The binder covers a patch of its target, a Corynebacterium histidine phosphatase family protein, made up of one helical face and a neighbouring loop. Nonpolar side chains run along the middle of this patch, with polar and charged groups around them. Nothing here has been measured: all structures and outcomes are computed predictions.

Target sequence: MSATSRQGRIILARHGETYANKNRVLDTFPPGAELTEQGQQQAYALGDKLVEFSGEHLGQIYCGLAIRAQQTAMRAAERFRDSSGRALGRVLVREGVHEISAGDLEGSTDPEDAALYLDYFYRRLCGEQAALPGGESLRAILSRYLPVLVEMLNEHVDAGRDAVLVNHGAISRTVASHACGLEPEFARDHRLENCGLIVLEPRGQLFGSWTLTHWSDTPVEELGKA

Starting binder sequence: MGYSLDTSIRGVLSLYSIHKGSDELGKVVANFIIKQANENSEFRDFLESKGFSVDDFSDDDDIEDKVDEVIEALKKEYKKRQ

The helical face runs from target R139 to D158, and the loop from target G204 to F207. The 82-residue binder meets them mainly with its first helix, aided by its N-terminal loop, F32 in its second helix and Y78 in its fourth. All swaps are in the binder, and all residues numbered above 100 belong to the target. The starting design is the first running best.

## Candidate 1

Predicted affinity after S to V at position 14 stands far below that of the running best. S14, in the first helix, hydrogen bonds to the backbone of target F207. Valine has no hydroxyl to make that bond, which may be why the model cannot place this candidate reliably. The swap is dropped.

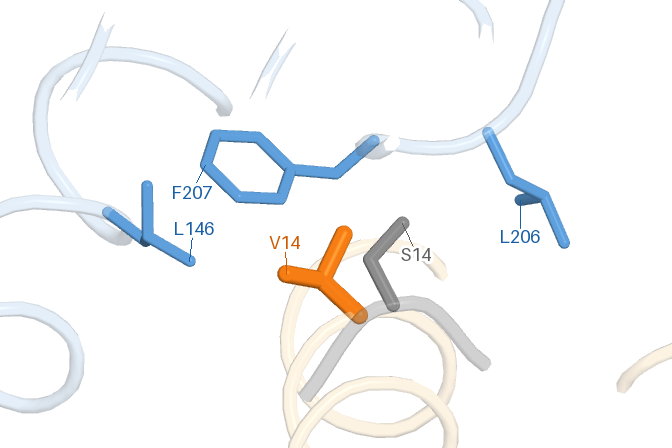
S to V at position 14 near target L146, L206 and F207, with the old side chain gray, the new one orange and target residues blue. Each close-up shows one of several predicted models, with close polar atoms joined by dashes; a bond that most other predictions lack is treated as absent in the text.

## Candidate 2

Relative to the running best, S to I at position 14 is predicted to bind much worse. Again no dependable binding mode emerges. Both branched, nonpolar replacements fare badly, suggesting that this site needs a small hydrogen-bonding group despite its hydrophobic surroundings. S14 stays.

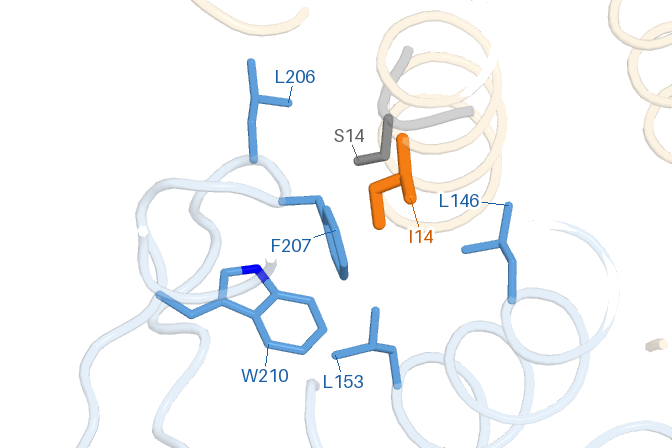
S to I at position 14 among target L146, L153, L206, F207 and W210.

## Candidate 3

This candidate combines M to Q at position 1 with H to W at position 19, and is predicted to bind more strongly than the running best. At the N-terminus, Q1 only grazes target E155, where methionine rested against it. In the first helix, W19 keeps histidine's contacts with R139 and S143, including the hydrogen bond to S143, while offering a broader ring.

Binder Y3 trades its hydrogen bond to E155 for packing against V150 and E151, and the backbone of binder S4 bonds to N154. Binder R10 loses touch with Q205, and S22 with R139. Neither swap can be credited alone, and both are carried forward.

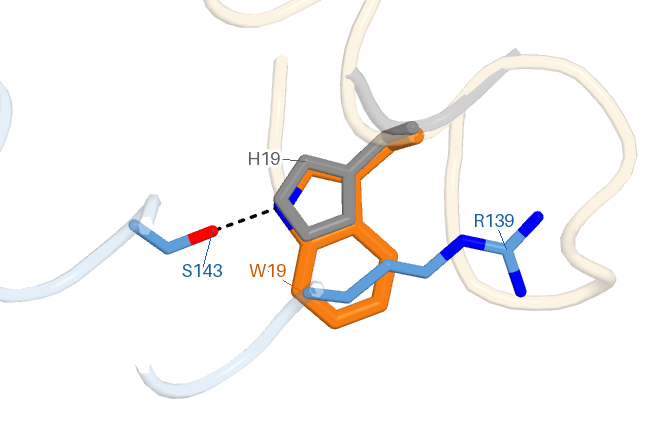
H to W at position 19 beside target R139 and S143.

## Candidate 4

Modelled affinity after R to Y at position 10, L to D at position 15 and I to Q at position 18 falls far below that of the running best. No convincing complex is found. The swaps remove R10's salt bridge to target D158 and put polar groups where L15 meets S143 and L146 and where I18 meets R139 and L142. Any of these could be costly, and none is kept.

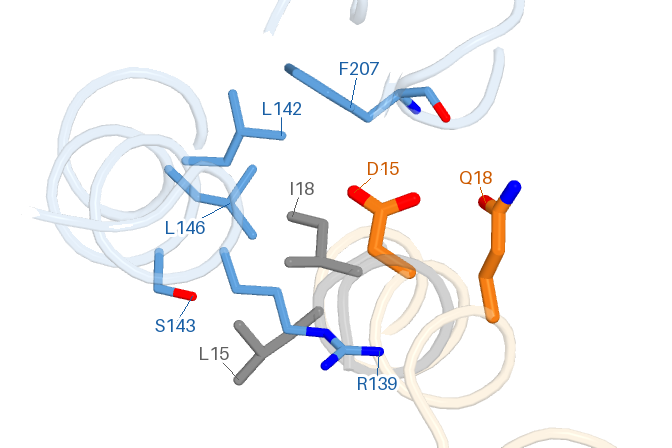
I to Q at position 18 and L to D at position 15, overlaid on the earlier design's pose, with target R139, L142, S143, L146 and F207.

## Candidate 5

Compared with the running best, S to N at position 17 is expected to bind much better. S17, in the first helix, has no persistent target contact, and asparagine merely brushes L206. So slight a contact does not explain so large a gain. This candidate becomes the running best.

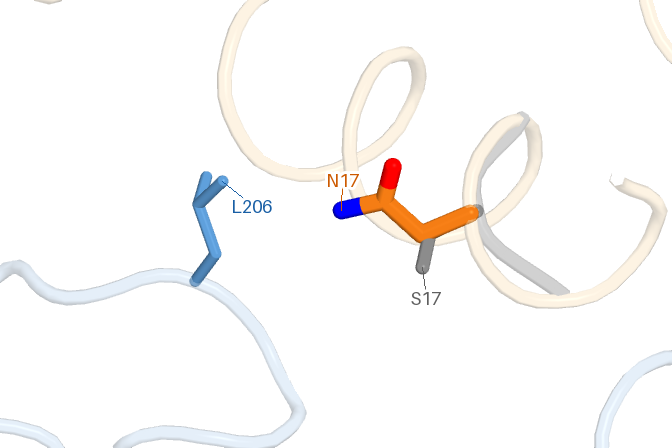
S to N at position 17 near target L206.

## Candidate 6

With D to S at position 60, the binder is predicted to bind about as strongly as the running best. Neither side chain at this loop position holds a contact with the target, consistent with the lost charge mattering little. The swap is not adopted.

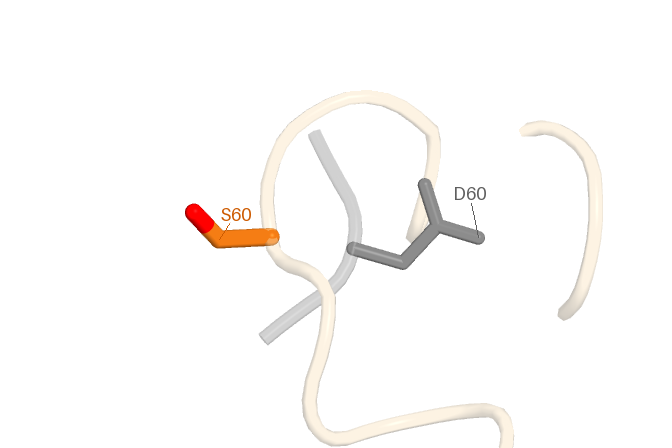
D to S at position 60, with no target residue close enough to draw.

## Candidate 7

Computed affinity after G to K at position 11, L to H at position 15 and I to W at position 18 lies far below that of the running best. The candidate's placement is uncertain. G11 lightly touches target L146 and V150, so lysine would bring bulk and charge to a nonpolar spot. Histidine adds polarity beside L146, and tryptophan may crowd the space I18 fills against R139, L142 and F207. These possibilities cannot be separated, and all three swaps are dropped.

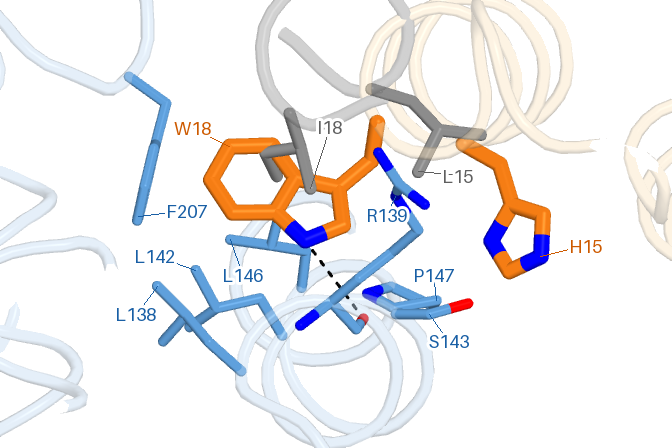
I to W at position 18 and L to H at position 15, with target R139, L142, S143, L146 and their neighbours.

## Candidate 8

Relative to the running best, a candidate with L to F at position 15, S to E at position 41 and D to S at position 60 is predicted to bind about the same. F15 lies against target S143 and L146, as leucine does, so the site appears to accommodate an aromatic ring. Position 41, in the third helix, and position 60 make no lasting target contact before or after. The running best is unchanged.

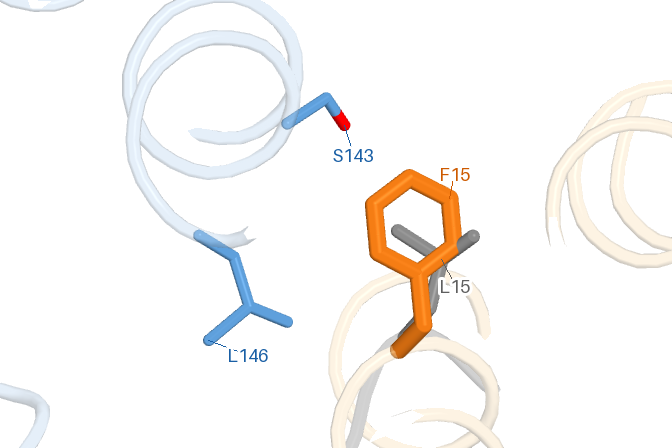
L to F at position 15 against target S143 and L146.

## Candidate 9

This candidate carries L to F at position 15, Q to M at position 36 and A to V at position 73, and is predicted to bind much more strongly than the running best. F15 again keeps leucine's contacts with target S143 and L146. Binder I18 now also reaches L146, and Y78 gains a hydrogen bond to the backbone of G204.

Positions 36 and 73, in the second and fourth helices, have no regular target contact with either side chain. The more hydrophobic replacements might steady the binder's fold, but no swap is isolated, and F15 brought no net gain in candidate 8. All three are carried forward.

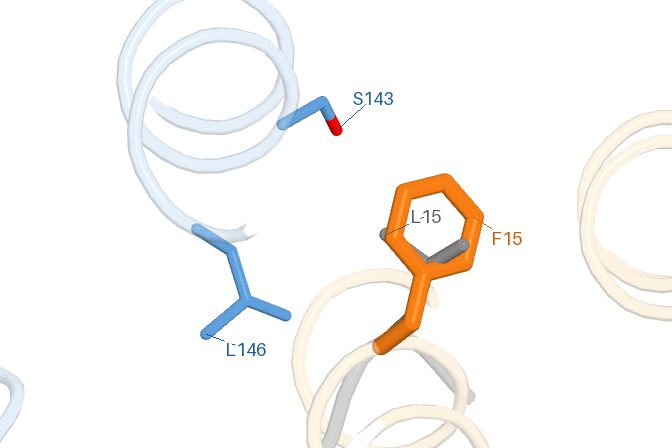
L to F at position 15, shown with target S143 and L146.

## Candidate 10

Predicted affinity after L to E at position 13 and S to R at position 22 stands far below that of the running best. The model settles on no trustworthy arrangement. Glutamate puts a charge where L13, in the first helix, leans on target L206. Arginine in the following loop, where S22 touches R139, would bring like charges together. Either could contribute, and both are dropped.

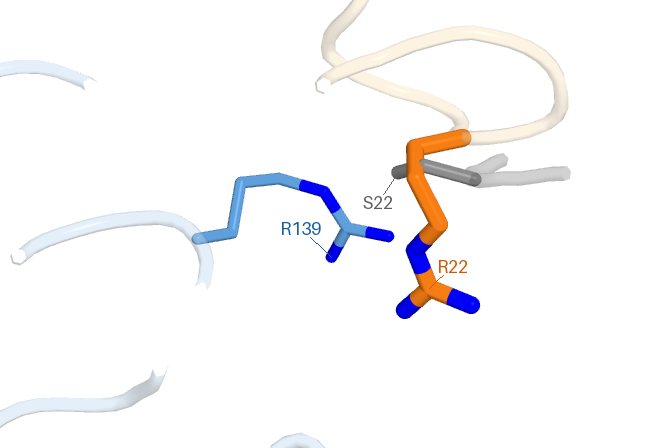
S to R at position 22 next to target R139.

## Candidate 11

Against the running best, the combination of R to N at position 10, F to I at position 15 and I to L at position 18 is expected to bind much worse. The complex cannot be modelled with confidence. Asparagine cannot form R10's salt bridge to target D158. The other swaps stay nonpolar but reshape the surface facing L142 and L146, so hydrophobicity may not be enough, although the causes are entangled. None is kept.

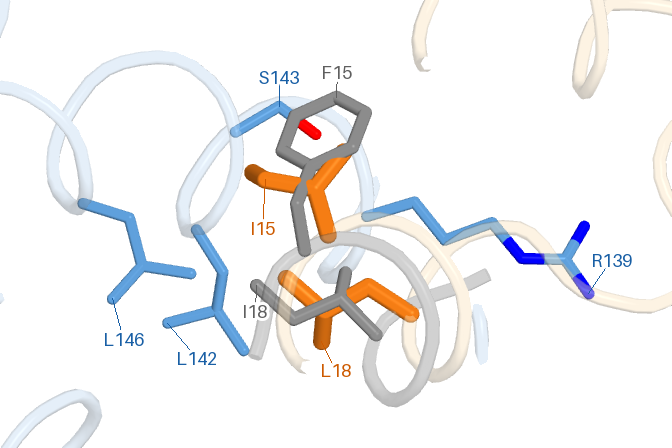
I to L at position 18 and F to I at position 15, with target R139, L142, S143 and L146.

## Candidate 12

With R to K at position 10, the binder is predicted to bind far more weakly than the running best. Lysine preserves the salt bridge to target D158 and the contact with L206, but loses G204. Binder D6 now lies close to the like-charged D158, and S14 loses its contact with L146. Positive charge alone seems insufficient; arginine's longer reach and flat guanidinium may span the helix and loop better. R10 stays.

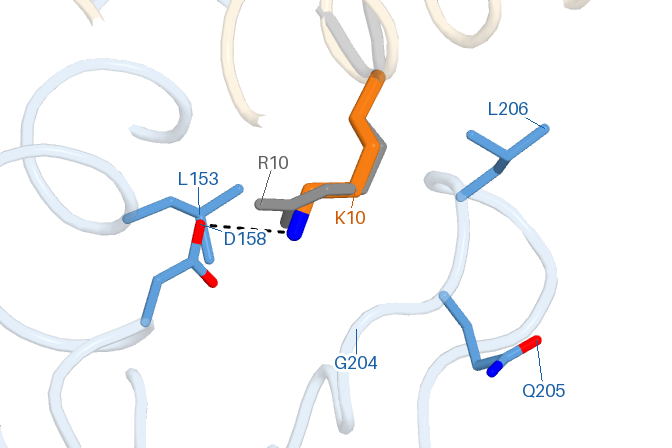
R to K at position 10 among target L153, D158, G204, Q205 and L206.

## Candidate 13

Modelled affinity after L to K at position 13 falls far below that of the running best. Lysine still touches target L206, but three other contacts disappear: binder Y3 with E151, S14 with L146, and T7's hydrogen bond to N154. Together with candidate 10, this suggests that a charge of either sign is a poor partner for L206 here. L13 stays.

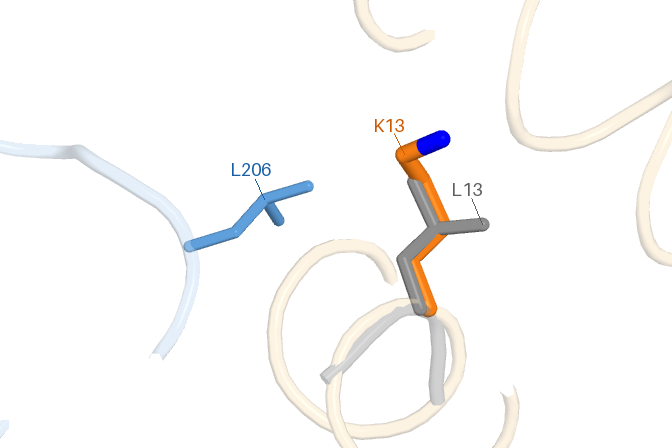
L to K at position 13 beside target L206.

## Candidate 14

Relative to the running best, a candidate with S to Y at position 4, R to F at position 10 and S to N at position 14 is predicted to bind much worse. No reliable placement results. S4 bonds to target N154 through its backbone, which tyrosine could in principle also do. Phenylalanine forfeits the salt bridge to D158, and asparagine, though polar, may be too large for serine's place against L146 and F207. The effects are not separable, and all three swaps are dropped.

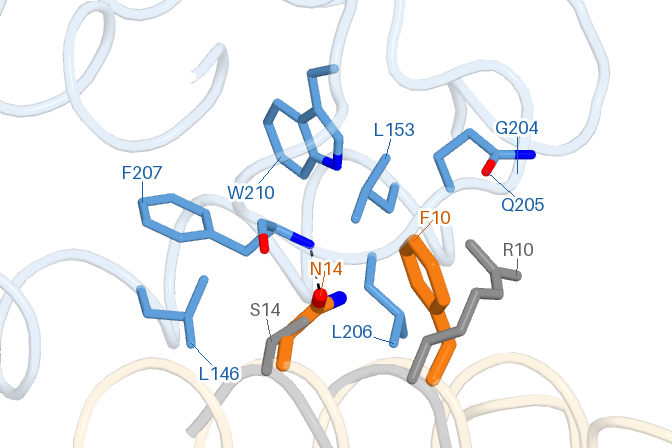
R to F at position 10 and S to N at position 14, with target L146, L153, W210 and the loop from G204 to F207.

## Candidate 15

With Y to E at position 78, the binder is expected to bind far more weakly than the running best. From the fourth helix, tyrosine covers target L206 and hydrogen bonds to the backbone of G204; the shorter, charged glutamate does neither. Binder T7 also loses its bond to N154, and S14 and I18 lose contact with L146, suggesting that Y78 helps seat the first helix. Y78 stays.

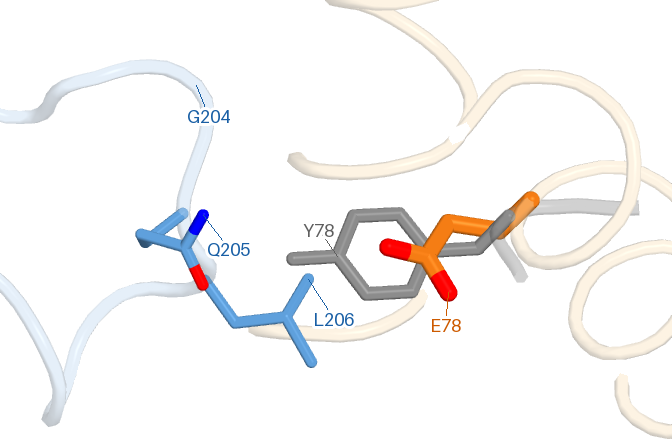
Y to E at position 78 near target G204, Q205 and L206.

## Candidate 16

Computed affinity after F to I at position 15 lies far below that of the running best. Isoleucine still meets target S143 and L146, but binder I18 shifts from L146 to F207, S14 stops packing against F207, and T7 loses its bond to N154. Binder D6 also approaches the like-charged D158. Since leucine and phenylalanine are both tolerated, isoleucine's branching next to the backbone may be the difficulty. F15 stays.

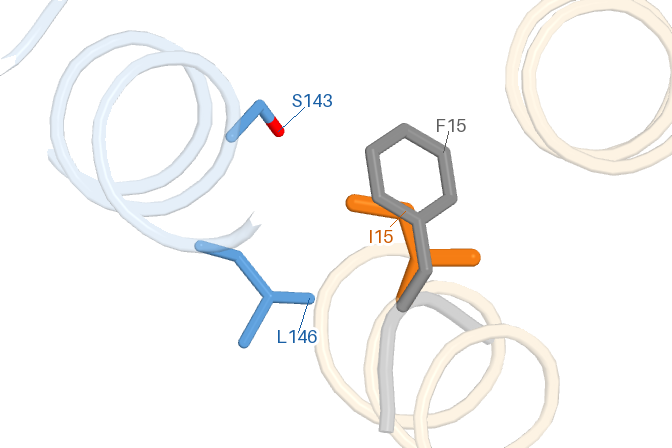
F to I at position 15 against target S143 and L146.

## Candidate 17

Compared with the running best, the combination of S to I at position 14, N to L at position 17 and Y to L at position 78 is predicted to bind much worse. Its position on the target is unresolved. The swaps remove the hydroxyls that bond to the backbone of target F207 and G204, along with the amide near L206. I14 was already very costly in candidate 2, so the leucines cannot be judged separately. None is kept.

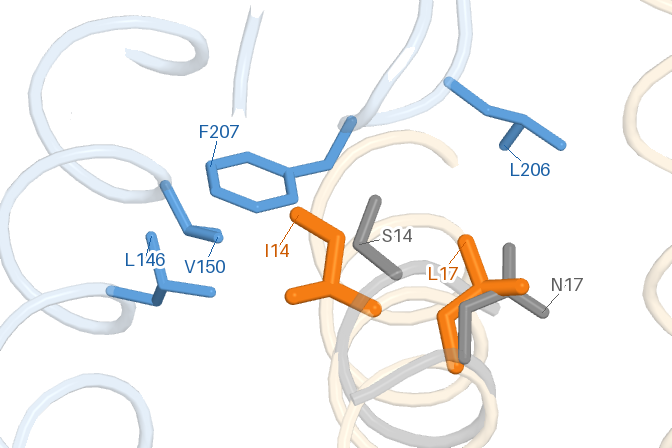
S to I at position 14 and N to L at position 17, with target L146, V150, L206 and F207.

## Candidate 18

This candidate pairs R to N at position 10 with Y to K at position 78, and is predicted to bind far more weakly than the running best. Both new residues still touch target L206. N10 makes a hydrogen bond to the G204 backbone while K78 loses tyrosine's, and the salt bridge to D158 is gone. Binder W19 gains packing against S143, but T7 loses its bond to N154 and S14 its packing against L146 and F207. The new contacts apparently do not compensate, and both swaps are dropped.

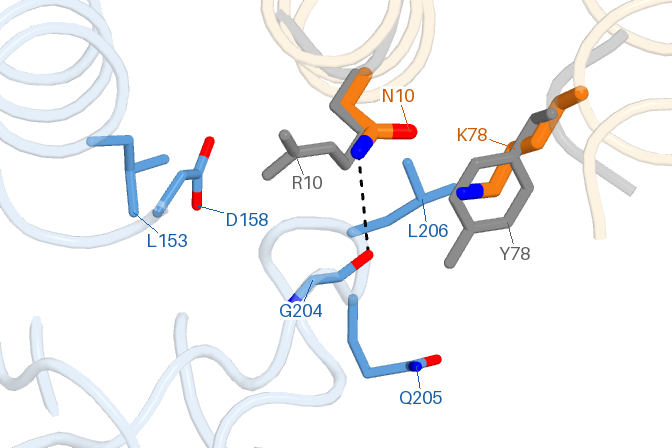
R to N at position 10 and Y to K at position 78, with target L153, D158, G204, Q205 and L206.

## Final design and what the target favors

The best design overall is candidate 9, which has a confidently modelled interface and is predicted to bind far better than the start. It carries Q1, F15, N17, W19, M36 and V73.

Final binder sequence: QGYSLDTSIRGVLSFYNIWKGSDELGKVVANFIIKMANENSEFRDFLESKGFSVDDFSDDDDIEDKVDEVIEVLKKEYKKRQ

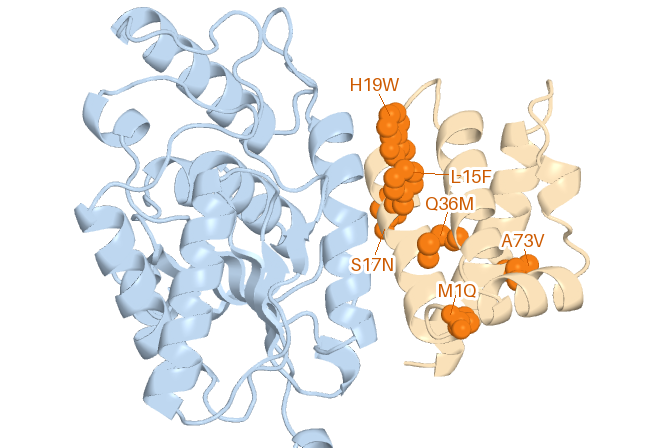
The final complex, with the target pale blue, the binder pale orange and side chains that differ from the start as orange spheres.

The predictions favor a binder helix laid along the target's helical face and gripping the adjacent loop. At the loop, they favor arginine at binder position 10 to link D158 with G204 and L206, leucine at 13 against L206, and a small hydroxyl at 14 for the F207 backbone. Tyrosine at 78 supplies both a ring for L206 and a bond to G204. Asparagine at 17 is strongly preferred to serine, for reasons the contacts leave open.

Along the helical face, the favored design has phenylalanine at 15 and isoleucine at 18 over L142 and L146, and tryptophan at 19 bonding to S143. Binder Y3, S4 and T7 hold the end around N154. Positions 18 and 19 were changed only in combinations, and 3 and 7 never, so their requirements are less certain.

The predictions disfavor charged residues at 13 and 78, valine or isoleucine at 14, and even the seemingly conservative lysine at 10 or isoleucine at 15. Side-chain shape and bonds to the target's loop backbone appear to matter as much as overall charge or hydrophobicity.